The target is small ribosomal subunit protein bS6 from a Clostridiales bacterium.

Target sequence: MSTGYIIISAENAVLGFRNERKPNLSKRRYNMNKYELMYIISCDTAEEKREELIKKFSSYVEAKGGVVEGIDKIGMKKLAYPINFKNEGFYVLMNIQLNPAEVDAMAKLMNITEGIVRQLFVRKEA

Starting nanobody, numbered sequentially along the chain: QVQLVESGGGLVRTGGSLRLSCAASGSGISLYSMKWYRQAPGLQREWIATISRNGDTNYASSVEGRFTGSRENEETVYLYLNNLEPEDTAVYYCEVSSALLGKSYWGQGTQVTVSS

In silico complex, binder last:
Amino acid sequence: MSTGYIIISAENAVLGFRNERKPNLSKRRYNMNKYELMYIISCDTAEEKREELIKKFSSYVEAKGGVVEGIDKIGMKKLAYPINFKNEGFYVLMNIQLNPAEVDAMAKLMNITEGIVRQLFVRKEA
Amino acid sequence: QVQLVESGGGLVRTGGSLRLSCAASGSGISLYSMKWYRQAPGLQREWIATISRNGDTNYASSVEGRFTGSRENEETVYLYLNNLEPEDTAVYYCEVSSALLGKSYWGQGTQVTVSS
């Protein structure tokens, strides 16, 4: 056992419930920005899967303390330029409030998510 | 260009109801969702409802079940405020924005005051 941590034993675990000094309070987050989040779902993605992806990202925003103000399913549109050998995609516009520190992480998550062709965050004025 | 006018605010007792309206005039924004916000004294503006272009609605948890939004046409939306409480006292605003340009158009607001 290194000097850096408490020995965790059955005795310590037995009384873990007595530690009640940190109430789990939801606090209003400062520094939330409003964004328009446009993302494009592959035309190969079935409608049911598209709905799952939209729910995944709306839930992600809420899990990070943000707010999903609205979701506009714009629909299949031709891309302004080819992306990943595709000329079409399903456009979704999501209006959200999100801590700007979370934007890069969400963008990275979307970039590695199967079915997501592209994403774009545009900051809105309050 | 685009102007938004809210109306229907007023003084009401706790448990009362109001209908707010938002009317857009000018050219060209009927394609976007119209949103309702409110701002109580000393607080930041809070999103409370969205009425999408196709009429779908979405609500903040603080008002869900009590407030109902609807769209009359491309230029007019309503917000029905039911079971009002003193903490609902605020100036209520409607907003519409240009997609992906980051610009918003706001009305001047309508005051709602809920007395205990």

Every structure and binding outcome here was computed, and none was measured.

The first design changed serine 33 to alanine in CDR1 and glutamate 95 to threonine in CDR3, and it ranked worse than the starting nanobody. Ser33 had hydrogen-bonded to target Asp72, and Glu95 had formed a salt bridge with target Lys124. The variant could not be placed reliably, and losing either polar pairing may have been responsible.

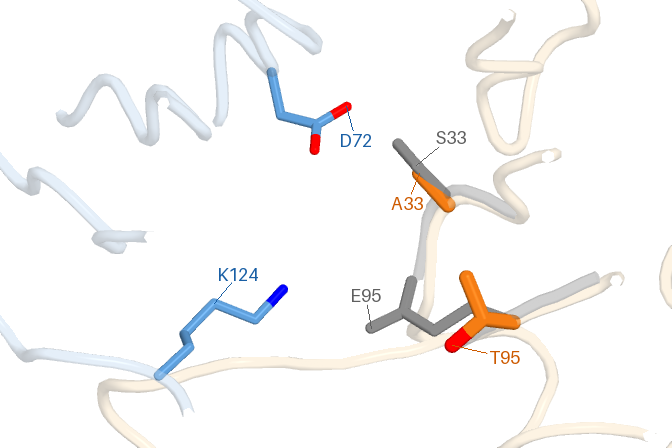
Serine 33 to alanine and glutamate 95 to threonine on the earlier pose, with old side chains gray, new ones orange, and target Asp72 and Lys124 blue. Dashes in these pictures mark polar contacts in a single prediction; the text counts only contacts that most of the models share.

Changing serine 33 to arginine, with glycine 102 to serine in CDR3, reduced predicted binding. Gly102 had only grazed the target around Glu36 and Lys124. Arginine could in principle pair with target Asp72, but no dependable pose emerged to support that idea.

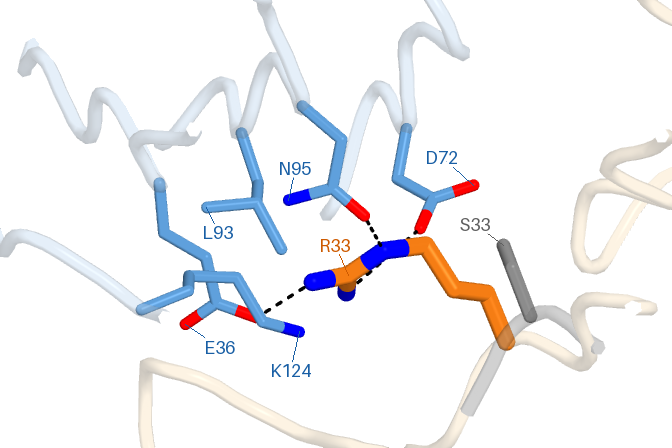
Serine 33 to arginine, with target Asp72, Leu93 and Asn95.

Serine 33 to histidine, paired with leucine 101 to histidine in CDR3, underperformed in silico. The edits replaced the hydroxyl that bonded to target Asp72 and a leucine that scarcely reached target Glu36. The binder's placement was uncertain, leaving the cause open.

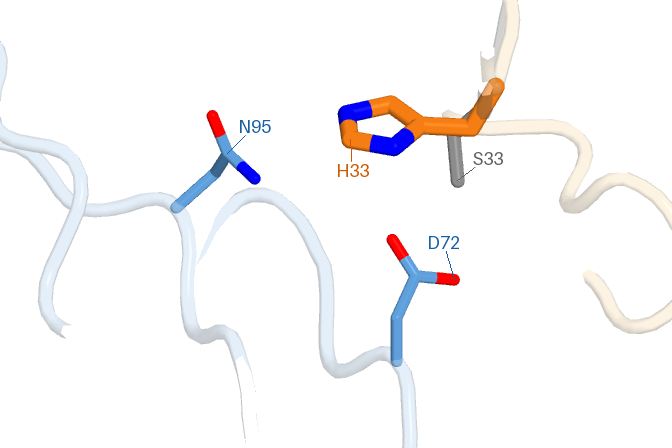
Serine 33 to histidine on the earlier pose, beside target Asp72 and Asn95.

Serine 52 to glutamate in CDR2 and leucine 100 to isoleucine in CDR3 gave a predicted loss. Ser52 had sat at the edge of target Ile71 and Asp72, while Leu100 lay against target Met38 and bonded through its backbone to Glu36. Repulsion between the new glutamate and Asp72 was plausible, though there was no reliable pose to check.

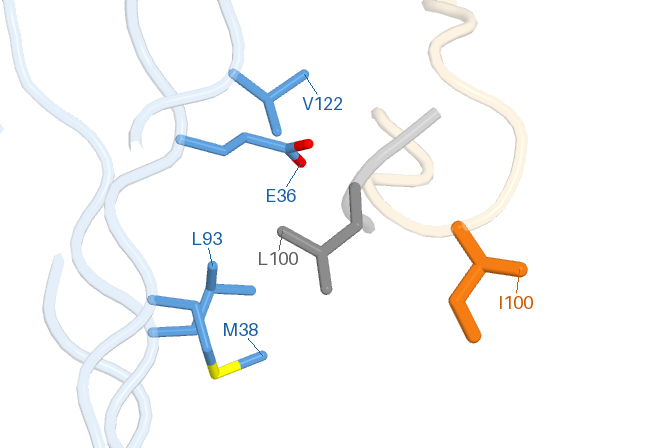
Leucine 100 to isoleucine on the earlier pose, with target Glu36, Met38, Leu93 and Val122.

Leucine 100 to arginine, made alone, improved predicted binding and became the current lead. Arg100 gave up the leucine's contacts and found no stable partner. The binder shifted, gaining hydrogen bonds from the backbones of Ser33 and Arg53 to target Asp72 and from Ser52 to the backbone of target Ile71. Binder Asn58 lost its bond to target Val68, and binder Lys35 its packing against target Asn95. The benefit may have come from this reseating.

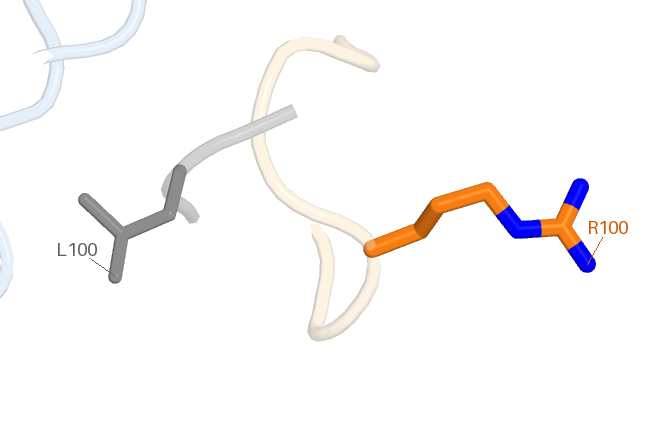
Leucine 100 to arginine, with the old binder laid onto the new pose.

Adding serine 33 to leucine and leucine 101 to serine produced a large predicted gain, and both edits were carried forward. Where Ser33 had bonded to Asp72, Leu33 nestled against target Gly70, Ile71, Asp72, Leu93 and Asn95. Leu101, which in the current lead had rested on target Glu36, Met38 and Val122, gave way to a serine without lasting contacts. The pose shifted, and binder Ser52 and Gly102 lost their hydrogen bonds to the target. Covering the target's strands with a nonpolar side chain probably helped, but the two edits were not separated.

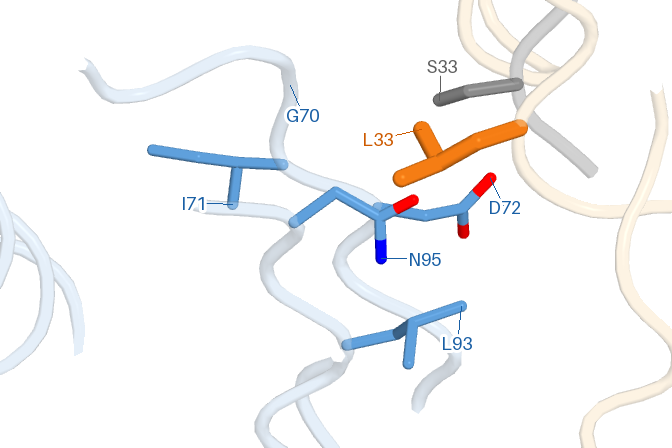
Serine 33 to leucine, with target Gly70, Ile71, Asp72, Leu93 and Asn95.

A design with tyrosine 32 to leucine and leucine 33 to isoleucine, both in CDR1, ranked far worse than the current lead. The Tyr32 ring had covered target Asp72, Ile74 and Leu93, next to the Leu33 patch. No trustworthy pose was found. Removing the ring or moving the branch point at position 33 may have spoiled the fit, even though both new residues were hydrophobic.

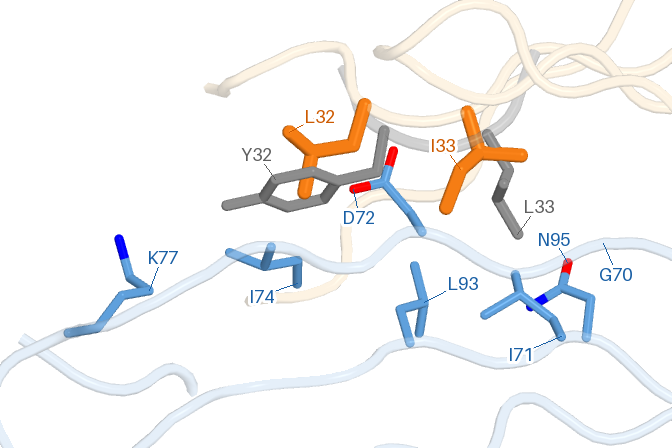
Tyrosine 32 to leucine and leucine 33 to isoleucine on the earlier pose, near target Asp72, Ile74 and Leu93.

On its own, serine 52 to asparagine sharply reduced predicted binding. Ser52 had only brushed target Ile71 and Asp72, yet the variant could not be placed with confidence. A lightly contacting position may still have little room for a larger side chain.

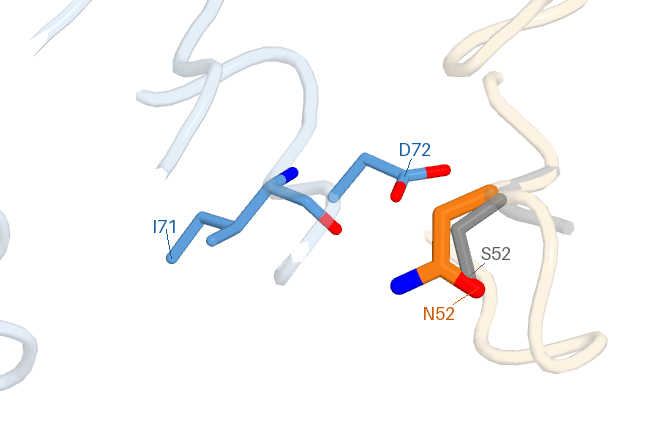
Serine 52 to asparagine on the earlier pose, beside target Ile71 and Asp72.

Tyrosine 32 to valine, with alanine 99 to glutamine in CDR3, brought a large predicted loss. Valine was probably too short to replace the ring over target Ile74 and Leu93, and glutamine added bulk where Ala99 had just reached target Met38. Without a reliable pose, either explanation remained possible.

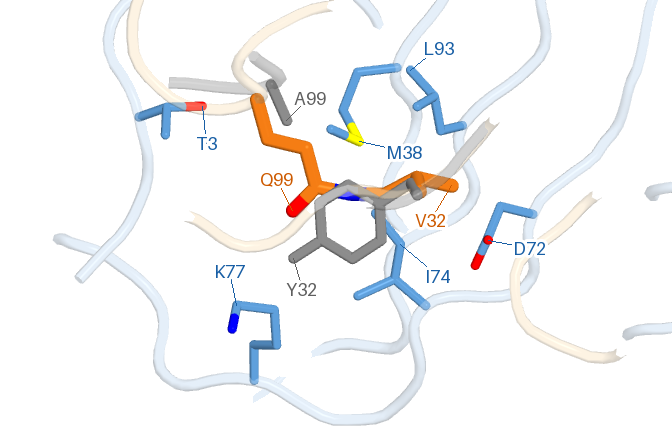
Tyrosine 32 to valine and alanine 99 to glutamine on the earlier pose, with target Met38, Asp72, Ile74 and Leu93.

Combining leucine 33 to valine with arginine 100 to leucine underperformed the current lead in silico. The binder adopted a different pose. Val33 left the Leu33 patch for target Glu36 and Val122, while Leu100 lay among target Ile40, Leu79, Ala80, Tyr81 and Ile83, its backbone bonding to Tyr81 and Arg118. This new hydrophobic contact apparently did not make up for the arrangement it replaced.

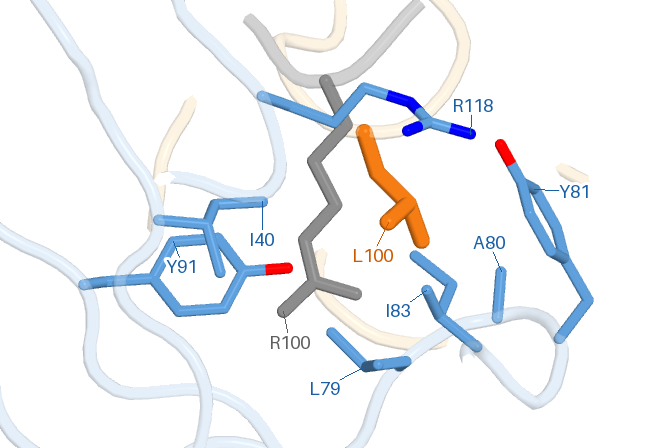
Arginine 100 to leucine, with the old binder laid onto the new pose near target Ile40, Leu79, Tyr81 and Ile83.

With alanine 99 to serine and glycine 102 to proline, the design ranked far worse. Ser99 stayed marginal, as the alanine had been. Position 102, formerly just touching target Glu36, gained a backbone hydrogen bond with target Glu125. However, binder Glu95 lost its salt bridge to target Lys124, which may have outweighed both that bond and the relief of binder Lys35 no longer sitting near the same positive charge.

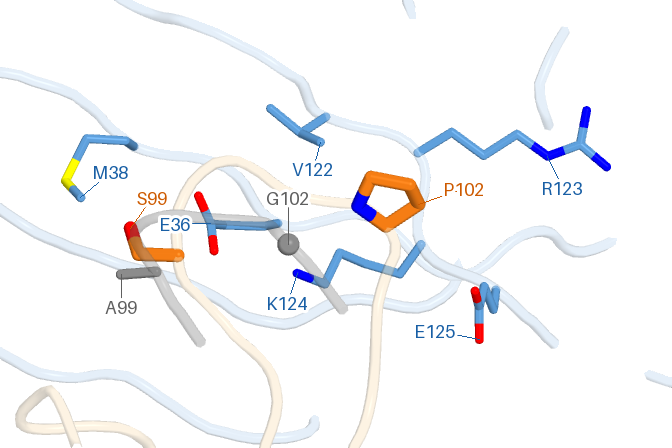
Alanine 99 to serine and glycine 102 to proline, with the old binder laid onto the new pose near target Glu36, Lys124 and Glu125.

Predicted binding was greatly reduced by leucine 33 to threonine together with asparagine 58 to histidine in CDR2. Asn58 had leaned on target Glu69 and Gly70, adjoining the surface under Leu33. The shorter, more polar threonine may have covered that surface poorly, or histidine may have crowded it, but the pose was too uncertain to tell.

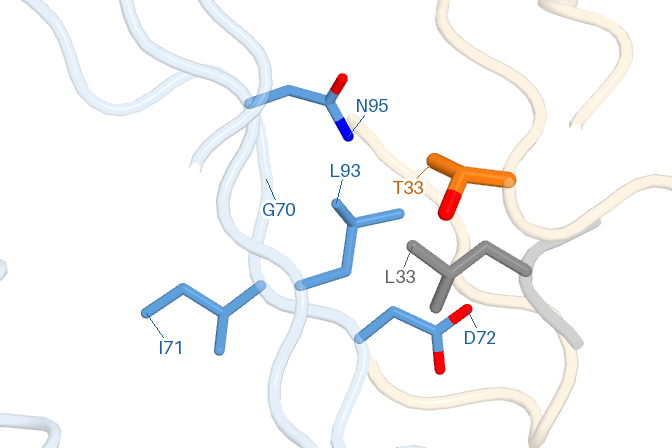
Leucine 33 to threonine, with target Gly70, Asp72, Leu93 and Asn95.

Reverting arginine 100 to leucine alone gave a predicted loss. Unlike the unengaged arginine, Leu100 packed against target Met38, Leu120 and Val122, and the backbone of binder residues 100 to 102 bonded to target Glu36. Meanwhile Leu33 lost contact with target Leu93, and Arg53 lost its backbone bond to target Asp72. Arginine had thus ranked above leucine in two backgrounds, which contacts at position 100 alone did not explain.

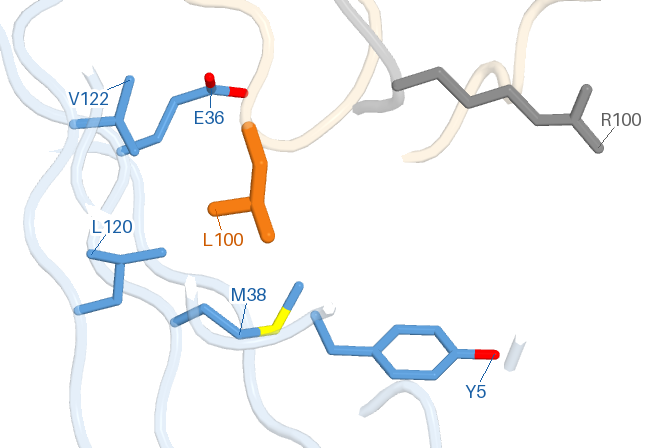
Arginine 100 to leucine, with the old binder laid onto the new pose near target Glu36, Met38, Leu120 and Val122.

Serine 52 to glycine with arginine 100 to proline outperformed the current lead in silico and replaced it. Gly52 gave up the serine's faint contacts, while Pro100 settled on target Met38. Binder Ala99 reached target Leu93, and the Ser101 and Gly102 backbones bonded to target Glu36. Leu33 and Arg53 lost the same contacts as in the leucine reversion, and binder Ser97 lost its bond to target Lys124. Because that reversion also gained the Glu36 bonds, they could not explain the result alone. Proline may have stiffened CDR3, or glycine may have eased the fit of CDR2.

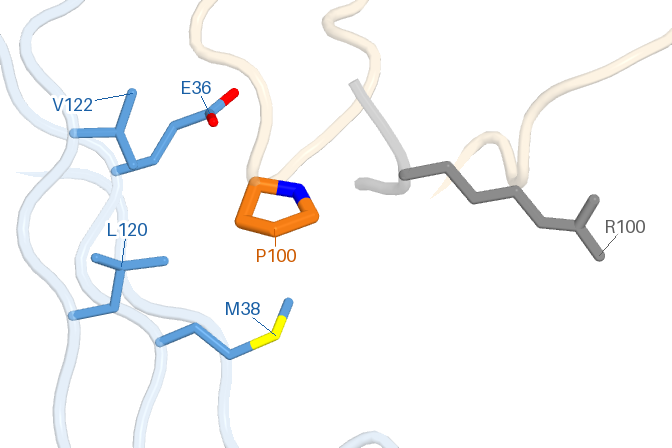
Arginine 100 to proline, with the old binder laid onto the new pose near target Glu36 and Met38.

Leucine 33 to phenylalanine caused a large predicted loss. Leu33 had been resting on target Gly70 and Asn95, and the ring also reached Ile71, Asp72 and Leu93. But the binder shifted, breaking the hydrogen bonds from Lys35 to target Asn95 and from Ser97 to target Glu36, and lifting Asn58 off target Glu69. The ring seemed too bulky to fit without disturbing its neighbours.

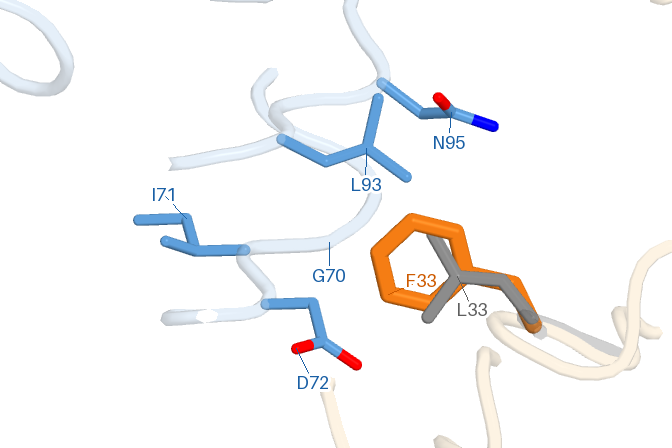
Leucine 33 to phenylalanine, with the old binder laid onto the new pose near target Gly70, Asp72, Leu93 and Asn95.

The best design overall carried serine 33 to leucine, serine 52 to glycine, leucine 100 to proline and leucine 101 to serine. It ranked far better than the start, with a confidently predicted interface.

Final sequence: QVQLVESGGGLVRTGGSLRLSCAASGSGISLYLMKWYRQAPGLQREWIATIGRNGDTNYASSVEGRFTGSRENEETVYLYLNNLEPEDTAVYYCEVSSAPSGKSYWGQGTQVTVSS

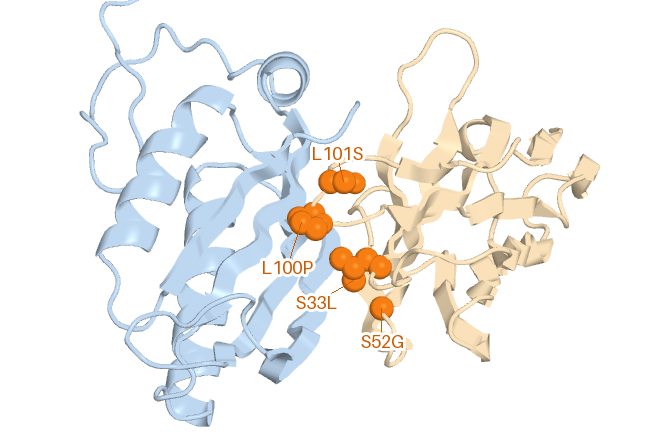
The final complex, with the target pale blue, the binder pale orange and the side chains that differ from the start as orange spheres.

The predictions favored a binder that covered the target's strands with closely fitted side chains and paired with the surrounding charges. In CDR1, that meant tyrosine at 32 over target Asp72, Ile74 and Leu93, and leucine at 33 over Gly70 and Asn95. Salt bridges joined binder Lys35, Arg53 and Glu95 to target Glu69, Asp72 and Lys124, respectively. Binder Trp47, Thr50 and Asn58 also gathered around Glu69, and Tyr37 bonded to target Lys34, though none of these supporting positions was edited alone. The best CDR3 placed compact Ala99 and Pro100 against target Leu93 and Met38, with Ser97 and the backbone at 101 and 102 bonding to Glu36.

The predictions also favored keeping binder position 52 as small as serine or glycine. Single edits argued against asparagine there, phenylalanine at 33 and leucine at 100. Paired edits argued, less directly, against β-branched residues at 33, removing the Tyr32 ring and breaking the Glu95 salt bridge. Extra contact at one position was a poor guide unless weighed against what the rest of the interface lost.